The target is an ASCH domain-containing protein from an unclassified Arthrobacter.

Target sequence: MTYYTGSQAAAGQGGVLISIRTRFVRAILDGSKTFELRRKVPRHAAGLDIIVYSSGGDKAIVARAKVSEVATGTPEAIWNQFEIHLGVTRKEFDDYFLGAEVAHALKLENVTASQRPVPLTELRTDHGLEPPQSWRYLQADSYARLLATVNEDHSSH

Starting antibody Fv, with heavy (HC) and light (LC) chains each numbered sequentially: VH: QVQLVESGGGVVQPGRSLRLSCAASGFTFSSYFMHWVRQAPGKGLEWVAVILHGGIYPYYADSVKGRFTISRDNSKNTLYLQMNSLRAEDTAVYYCARNSGGRSVQSNYLAIWGQGTMVTVSS VL: DIQMTQSPSTLSASVGDRVTITCRASQSNKLMLAWYQQKPGKAPKLLIYKASTLQSGVPLRFSGSGSGTEFTLTISSLQPDDFATYYCQQNKFPLTFGQGTKVEIK

Modelled complex:
Amino acid sequence: MTYYTGSQAAAGQGGVLISIRTRFVRAILDGSKTFELRRKVPRHAAGLDIIVYSSGGDKAIVARAKVSEVATGTPEAIWNQFEIHLGVTRKEFDDYFLGAEVAHALKLENVTASQRPVPLTELRTDHGLEPPQSWRYLQADSYARLLATVNEDHSSH
Amino acid sequence: QVQLVESGGGVVQPGRSLRLSCAASGFTFSSYFMHWVRQAPGKGLEWVAVILHGGIYPYYADSVKGRFTISRDNSKNTLYLQMNSLRAEDTAVYYCARNSGGRSVQSNYLAIWGQGTMVTVSS
Amino acid sequence: DIQMTQSPSTLSASVGDRVTITCRASQSNKLMLAWYQQKPGKAPKLLIYKASTLQSGVPLRFSGSGSGTEFTLTISSLQPDDFATYYCQQNKFPLTFGQGTKVEIK
């Protein structure tokens, strides 16, 4: 089991837009799910800022978080270490990692709900972005613009 | 001054419905998670439900899940609790409360409370 | 769900006494407890949040401590205004309260 901690995110860097199914987003937002699972992760994922697109039901950006730690190991090692924090059943976990030799668990910290949902249509028309199948890098200026929308206060002018 | 005022309590028979309201003033209502907490006569506090500031992702205590619906109207600065299939054990003072952690989902503490509204469910 | 077990249920004390109330969580989940005071016929009043931070306007005789599964509220020298019922509350959804501790005049 290998752990990477977020010692590093340079100021002015971009971020990651990550797609997470709505029921898991609900668990992230209620605090019962503190680790997100992936077969593949961005290079240097520890320390990254992420913007969360809720796929399936919401079809909107609804939250942001920081990846403070990435644990990498076999699927069984990840399950044994983190099972109560994953927000998935053993069957769901096994189905997701079927045939995988490596699993990644991304620790989510500083989870913050967006001021309002940013719907898919707005993401497309105002930001020129498509939600990823899993995750995608955002360039620094695209990230900054999207983050400003995510933090927008309706009562502020 | 920050204020929460509950209304809609009363005496109802088991199996009936009641809708509570909570009028908010003195703050940007749409920026806060809002809660219902109840207290049966002579008993302790029981958390009932929360709704996030955008009106999405309601969460409920198991004791009310499927019977109660929390909602909000940000344009009216009003929180609601629709209570269906009421039971004697739902008899309580119902408080609305503002989450003081803002949009952080990991900081849930309640610094602002209403005065409560009494719901009595009896034959 | 995280259950909070509060003790004692009732506590008799005199003005000037040191009072300690304990809450124990059924599981550790990086909890940051809140403590409330409630007087008859009134809404609860927040005293402590994040286990040990005093709410604005709360007297310094109140303090909170603890981590993991065990947390305490301490009143260093009980005053007449402190006779009330006290509740702890854990911060994860679904929120749960301890069953309360009534502090009465001895």
């Amino acid at each position: 089991m290998t752990y990477y901690t977020g010692s590093q995110a340079a100021a002015g860097q971009g971020g990651v837009l990550i797609s997470i199914r709505t029921r898991f987003v609900r668990a992230i937002l209620d605090g019962s799910k503190t680790f997100e699972l992936r077969r593949k992760v961005p290079r240097h994922a520890a320390g990254l800022d992420i913007i969360v697109y809720s796929s399936g039901g919401d079809k909107a950006i609804v939250a942001r978080a920081k990846v403070s730690e990435v644990a990498t190991g076999t699927p069984e090692a990840i399950w044994n270490q983190f099972e109560i924090h994953l927000g998935v059943t053993r069957k769901e976990f096994d189905d997701y990692f079927l045939g995988a030799e490596v699993a990644h668990a991304l620790k989510l910290e500083n989870v913050t709900a967006s001021q309002r949902p940013v719907p898919l249509t707005e993401l497309r028309t105002d930001h020129g972005l498509e939600p990823p199948q899993s995750w995608r890098y955002l360039q620094a200026d695209s990230y900054a613009r999207l983050l400003a929308t995510v933090n927008e206060d309706h009562s502020s002018h | 001054q920050v204020q929460l005022v509950e209304s809609g309590g009363g005496v109802v028979q088991p199996g009936r419905s009641l809708r509570l309201s909570c009028a908010a003033s003195g703050f940007t209502f749409s920026s806060y998670f809002m809660h219902w907490v109840r207290q049966a006569p002579g008993k302790g506090l029981e958390w009932v439900a929360v709704i996030l500031h955008g009106g999405i992702y309601p969460y409920y205590a198991d004791s009310v899940k499927g019977r109660f619906t929390i909602s909000r109207d940000n344009s009216k600065n009003t929180l609601y609790l629709q209570m269906n299939s009421l039971r004697a054990e739902d008899t309580a003072v119902y408080y609305c409360a503002r989450n003081s952690g803002g949009r952080s989902v990991q900081s849930n503490y309640l610094a602002i409370w209403g005065q409560g509204t009494m719901v009595t469910v009896s034959s | 769900d995280i259950q909070m077990t509060q003790s004692p249920s009732t506590l008799s004390a005199s003005v000037g006494d040191r009072v300690t109330i304990t809450c124990r969580a059924s599981q550790s989940n990086k909890l940051m407890l809140a403590w409330y005071q409630q007087k008859p016929g009134k809404a609860p009043k927040l005293l402590i949040y994040k286990a040990s931070t005093l709410q604005s306007g709360v007297p310094l005789r109140f303090s909170g401590s603890g981590s993991g599964t065990e947390f305490t509220l301490t009143i260093s020298s009980l005053q007449p205004d402190d006779f009330a019922t006290y509740y702890c509350q854990q911060n994860k959804f679904p929120l749960t309260f301890g069953q309360g501790t009534k502090v009465e005049i001895k």

All structures and outcomes described here are computed predictions, not measurements.

## Trial 1: HC Y57R

HC Tyr57 in CDR-H2 becomes arginine, exchanging an aromatic ring for a positive charge. The starting design has no reliable pose on the target, so the tyrosine's contacts are unknown. In this binder, Y57R is predicted to reduce binding. The variant is not reliably placed either, leaving the result unexplained, and the mutation is dropped.

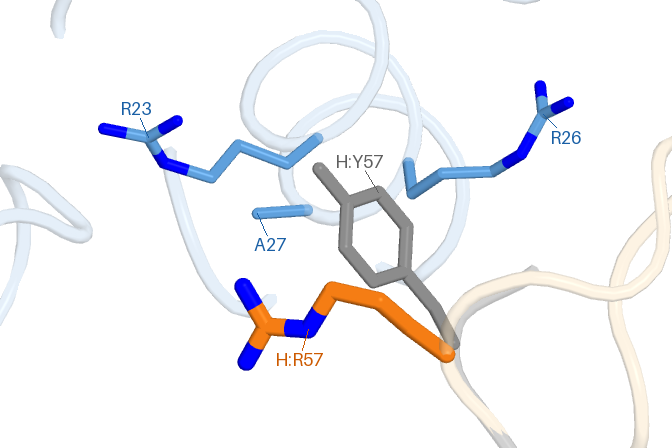
HC Y57R near target Arg23, Arg26 and Ala27 (blue), with the old side chain gray, the new one orange and the old binder overlaid on the new pose. Here and below, any dashes link polar atoms that lie close in one sampled model; only those that persist from model to model count as bonds in the text.

## Trial 2: HC Y57W and R103K

HC Tyr57 becomes the larger tryptophan, and HC Arg103 in CDR-H3 becomes lysine; neither original residue has defined contacts. One would expect this variant to bind more weakly than the starting design. Its pose is uncertain, and the effects of the mutations cannot be separated. Neither is kept.

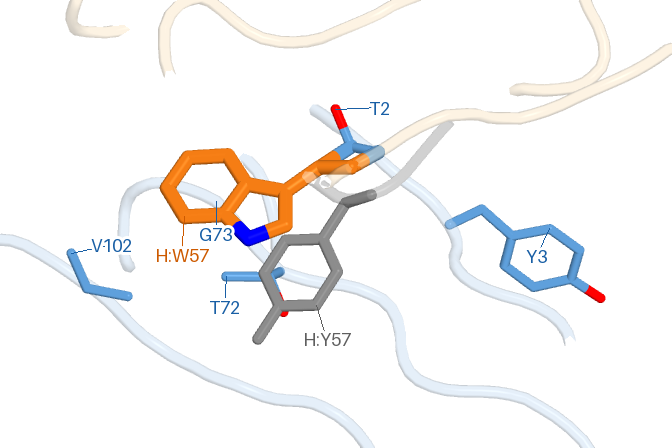
HC Y57W near target Thr2, Tyr3, Thr72 and Val102, with the old binder overlaid on the new pose.

## Trial 3: HC S31L and V105I

HC Ser31 in CDR-H1 becomes leucine and HC Val105 in CDR-H3 becomes isoleucine, adding hydrophobic bulk at positions without established partners. Computed for the pair: weaker binding to the target. No dependable structure shows which mutation is responsible, and both are discarded.

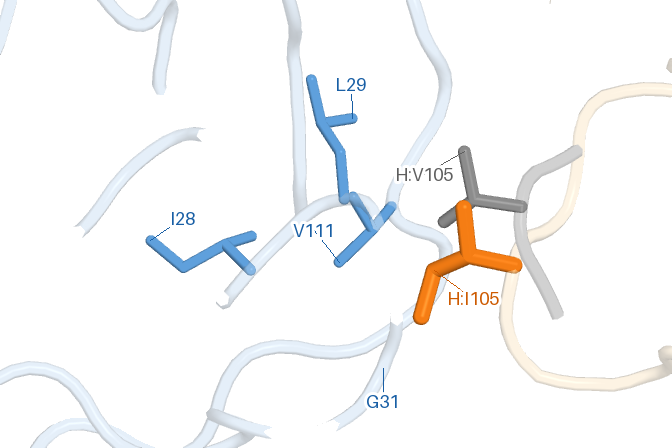
HC V105I with target Ile28, Leu29, Gly31 and Val111.

## Trial 4: HC V105L

HC Val105, whose partners are undefined, becomes leucine, which is longer and branches farther from the backbone. In this binder, V105L lowers predicted binding, so valine stays. The position may prefer a compact side chain, although there are no reliable contacts to support that inference.

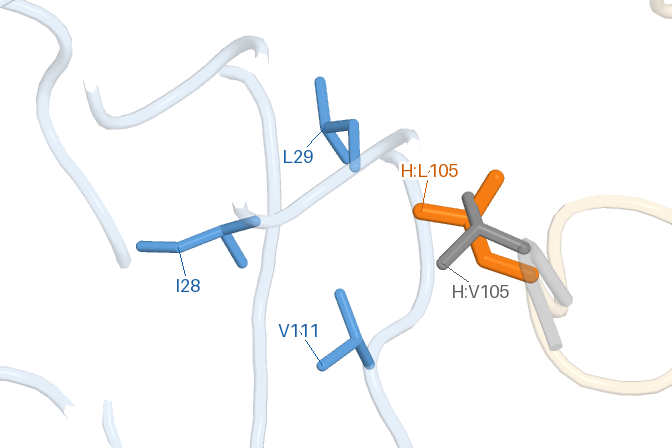
HC V105L with target Ile28, Leu29 and Val111.

## Trial 5: HC L52E and R103K

HC Leu52 in CDR-H2 becomes the acidic glutamate, while HC Arg103 becomes lysine. No contacts can be assigned to either original residue. The variant is expected to bind less tightly than the starting design and is set aside. With its placement unresolved, the loss cannot be traced to either mutation.

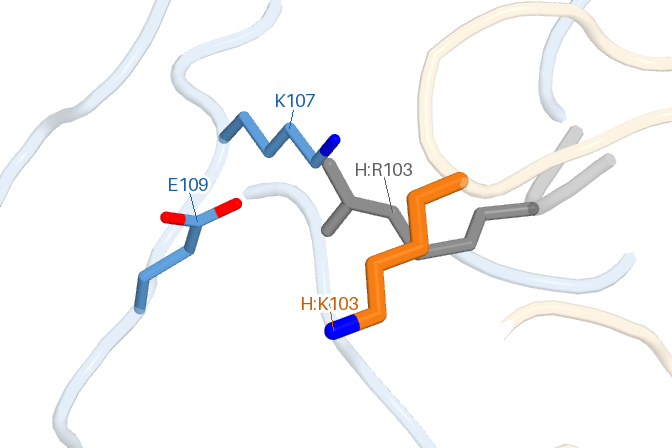
HC R103K near target Lys107 and Glu109, with the old binder overlaid on the new pose.

## Trial 6: HC Y59E

HC Tyr59 in CDR-H2, also without defined partners, becomes glutamate. The computed result is weaker binding, and tyrosine is retained. Either the lost ring or the added negative charge could matter, but the pose is too uncertain to tell.

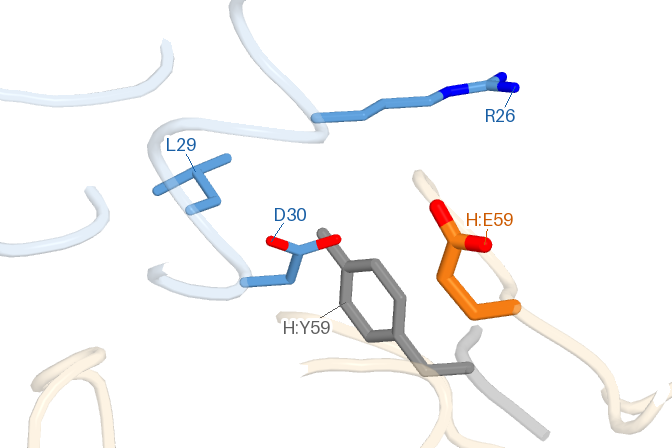
HC Y59E with target Arg26, Leu29 and Asp30.

## Trial 7: HC L52K

HC Leu52, its contacts unknown, becomes the positively charged lysine. In this binder, L52K is predicted to weaken binding and is not carried forward. The variant has no settled pose. Together with trial 5, it suggests that position 52 prefers a hydrophobic residue to either charge, although glutamate is not tested alone.

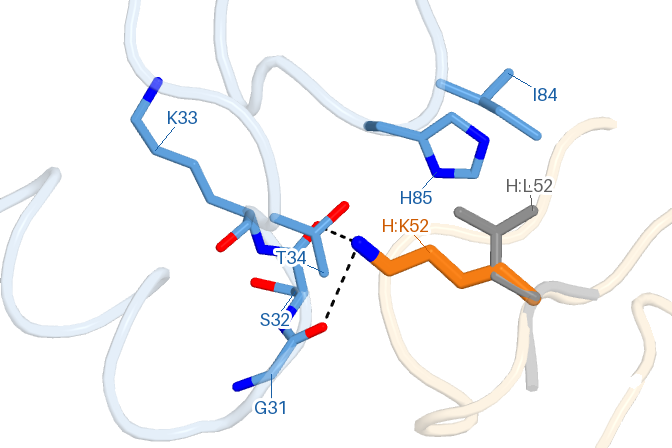
HC L52K near target Gly31 to Thr34, Ile84 and His85, with the old binder overlaid on the new pose.

## Trial 8: HC R103N and LC F93R

HC Arg103 becomes the shorter, neutral asparagine, and LC Phe93 in CDR-L3 becomes arginine. Neither original residue has assignable contacts. One would expect weaker binding from this variant than from the starting design, which remains the best design so far. The unreliable pose offers no explanation for either mutation.

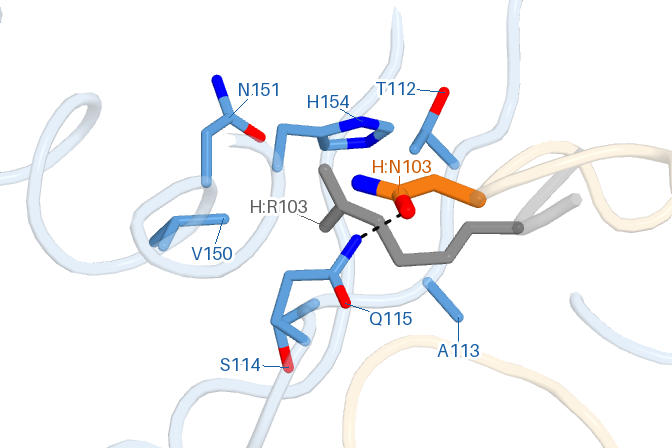
HC R103N with target Thr112 to Gln115, Val150 and Asn151.

## Trial 9: LC K92R

LC Lys92 in CDR-L3, with no established partners, becomes arginine, preserving the charge. Computed for K92R: tighter binding to the target. The mutation is carried forward.

The binder now has a defined pose, in which LC Arg92 grazes target Asp30, Gly31, Ser32 and Thr34. Its broad guanidinium group may suit this polar stretch better than lysine's amine, but such light contact does not fully explain the gain.

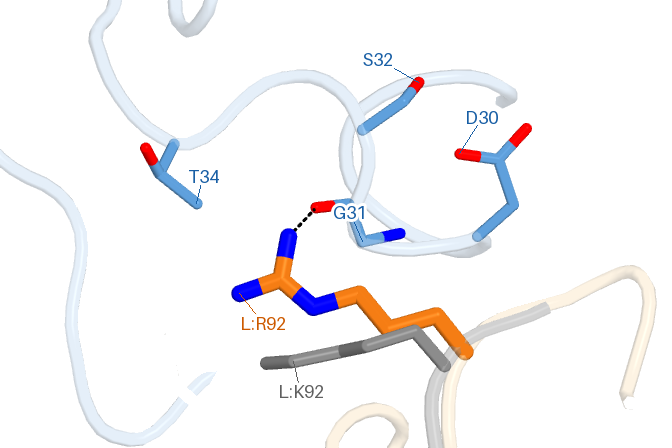
LC K92R with target Asp30, Gly31, Ser32 and Thr34.

## Trial 10: LC F93M

LC Phe93 becomes methionine. The phenylalanine rests against target Asp30, and their backbones are hydrogen bonded. In this binder, F93M reduces modelled binding and is dropped.

The variant can no longer be placed reliably on the target. A flexible, unbranched side chain may support this part of CDR-L3 less well than the rigid ring.

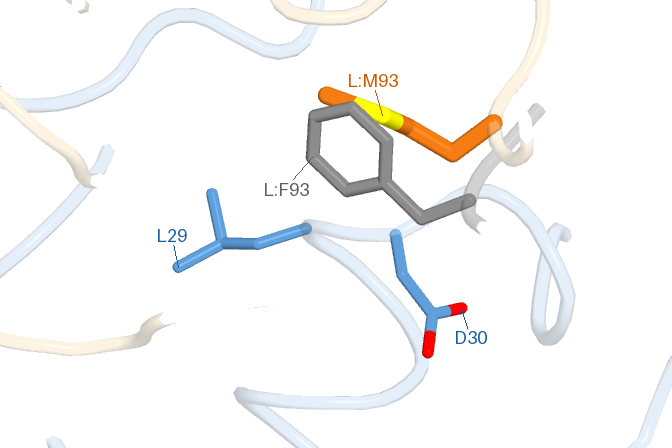
LC F93M with target Leu29 and Asp30.

## Trial 11: HC G54N

HC Gly54 in CDR-H2, which makes no consistent target contact, becomes asparagine. One would expect this variant to bind more tightly than the best design so far, and G54N is kept alongside LC K92R.

HC Asn54 hydrogen bonds to the backbone of target Ser114 and Gln115. Nearby, HC Ile56 replaces HC Tyr57 against target Val62, and HC His53 stops packing against target Ser114. The gain probably arises because the amide reaches backbone groups in a target loop that glycine, lacking a side chain, leaves unengaged.

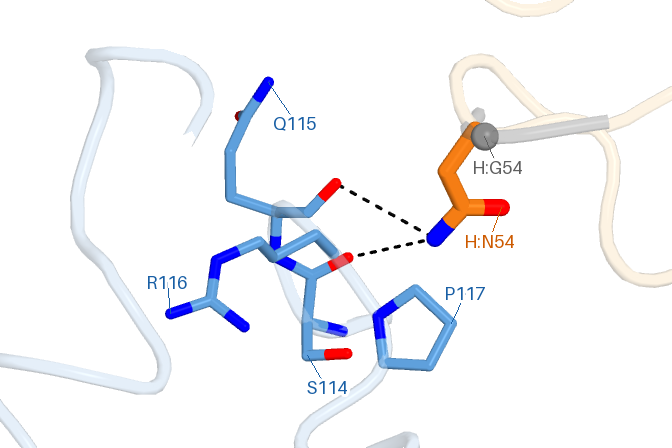
HC G54N with target Ser114, Gln115, Arg116 and Pro117.

## Trial 12: HC S104Q and LC F93I

HC Ser104 in CDR-H3, which only brushes target Val111 and Thr112, becomes glutamine. LC Phe93, with its packing and backbone hydrogen bond to target Asp30, becomes isoleucine. The computed result is tighter binding, and both mutations are carried forward.

HC Gln104 makes the same marginal contacts as serine. LC Ile93 still lies against target Asp30 but loses the hydrogen bond, and HC Arg103 no longer packs against target Ala113. These changes do not account for the improvement, and neither mutation can be credited alone.

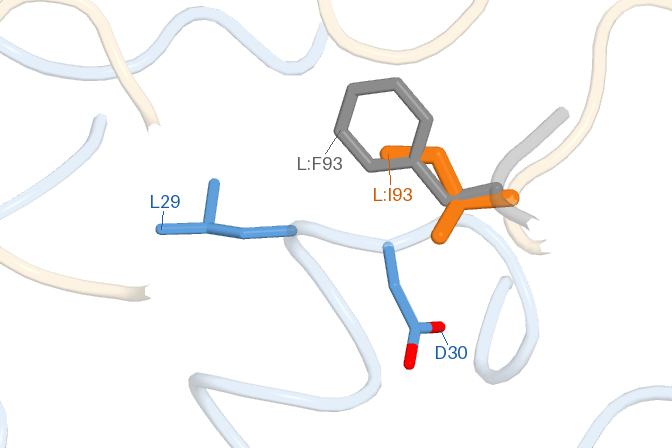
LC F93I with target Leu29 and Asp30.

## Trial 13: HC R103P

HC Arg103 becomes proline. The arginine packs against target Thr112 and Gln115 and hydrogen bonds to the backbone of target Ala113 through both its own backbone and its side chain. In this binder, R103P is predicted to reduce binding sharply, so arginine stays.

HC Pro103 retains only the packing against target Thr112, and HC His53 loses its hydrogen bond to the target Gln115 backbone. Proline has no hydrogen bond donor and restricts loop geometry, which probably disrupts the pairing of CDR-H3 with this target loop.

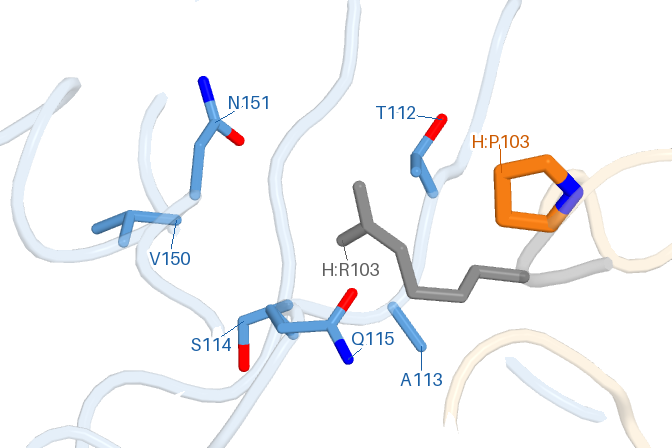
HC R103P with target Thr112 to Gln115, Val150 and Asn151.

## Trial 14: HC H53N

HC His53 in CDR-H2 becomes asparagine. The histidine sits against target Ala113 and Gln115 and hydrogen bonds to the backbone of target Ser114 and Gln115. The variant is expected to bind far more tightly than the best design so far, and H53N is kept.

HC Asn53 preserves those hydrogen bonds while giving up the packing. New hydrogen bonds link HC Ser30 and Ser31 to target Gln115, and HC Asn54 to target Ser114. Meanwhile, HC Ile56 loses its packing against target Pro117, and LC Arg92 loses a hydrogen bond to the target Gly31 backbone. The smaller amide plausibly lets neighboring HC residues settle closer to the target loop, outweighing these losses.

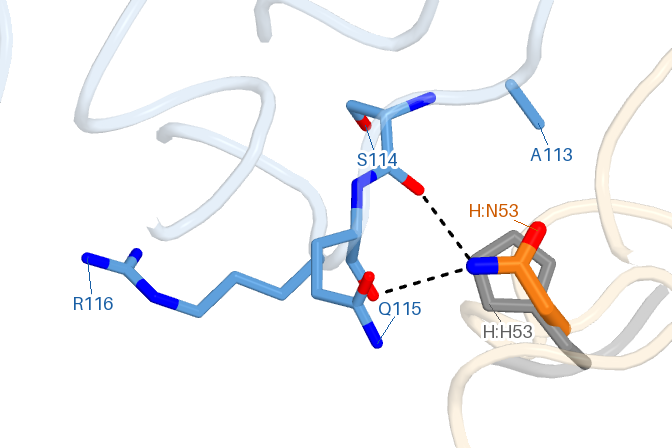
HC H53N with target Ala113, Ser114, Gln115 and Arg116.

## Trial 15: LC N29I

LC Asn29 in CDR-L1, in glancing contact with target His85, becomes isoleucine. Computed for N29I: essentially unaltered binding to the target. The mutation is not adopted.

LC Ile29 has no persistent target contact, and LC Lys30 is no longer close to the like-charged target Lys107. Position 29 appears peripheral, and any relief of that repulsion brings no clear net benefit.

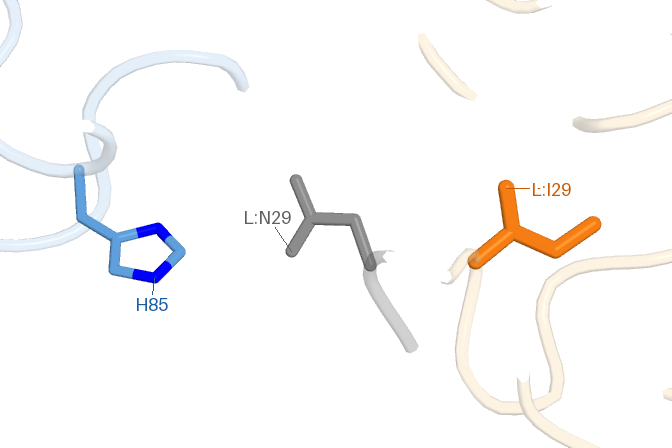
LC N29I with target His85.

## The best design and what the predictions favor

The best design overall comes from trial 14 and carries HC H53N, G54N and S104Q with LC K92R and F93I. It has a confidently modelled interface and is predicted to bind far more tightly than the starting design.

Final sequence: VH: QVQLVESGGGVVQPGRSLRLSCAASGFTFSSYFMHWVRQAPGKGLEWVAVILNNGIYPYYADSVKGRFTISRDNSKNTLYLQMNSLRAEDTAVYYCARNSGGRQVQSNYLAIWGQGTMVTVSS VL: DIQMTQSPSTLSASVGDRVTITCRASQSNKLMLAWYQQKPGKAPKLLIYKASTLQSGVPLRFSGSGSGTEFTLTISSLQPDDFATYYCQQNRIPLTFGQGTKVEIK

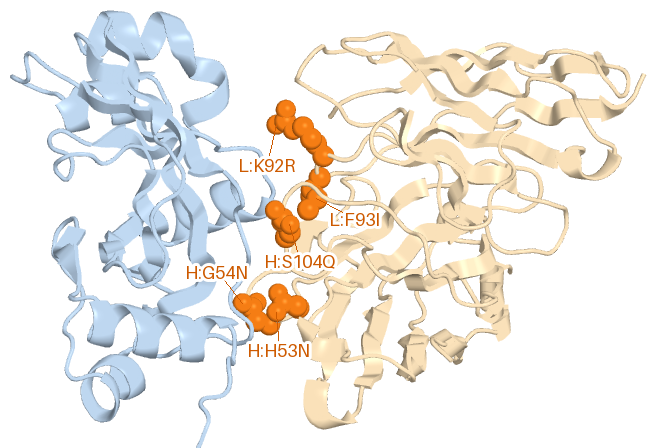
The final complex, with the target pale blue, the binder pale orange and the side chains that differ from the start as orange spheres.

The predictions favor a binder that hydrogen bonds along the target loop from Val111 to Gln115, especially to its backbone. Short amides suit HC 53 and 54, while serines at HC 30 and 31 engage target Gln115. HC 103 favors arginine, which pairs with the target Ala113 backbone and also bonds to target Gln115 and Asn151. The compact HC Val105 pairs backbone to backbone with target Val111.

Hydrophobic and aromatic residues cover the neighboring helical surface. HC Leu52, Tyr57 and Val105 gather around target Leu29, with HC Tyr57 also hydrogen bonding to target Ser54 and Asp58. HC Tyr59 and LC Ile93 lie against target Asp30. At the edge of this patch, arginine is favored over lysine at LC 92.

The predictions argue most strongly against proline at HC 103, and also disfavor methionine at LC 93. With less structural support, they discourage lysine at HC 52, arginine at HC 57, glutamate at HC 59 and leucine at HC 105.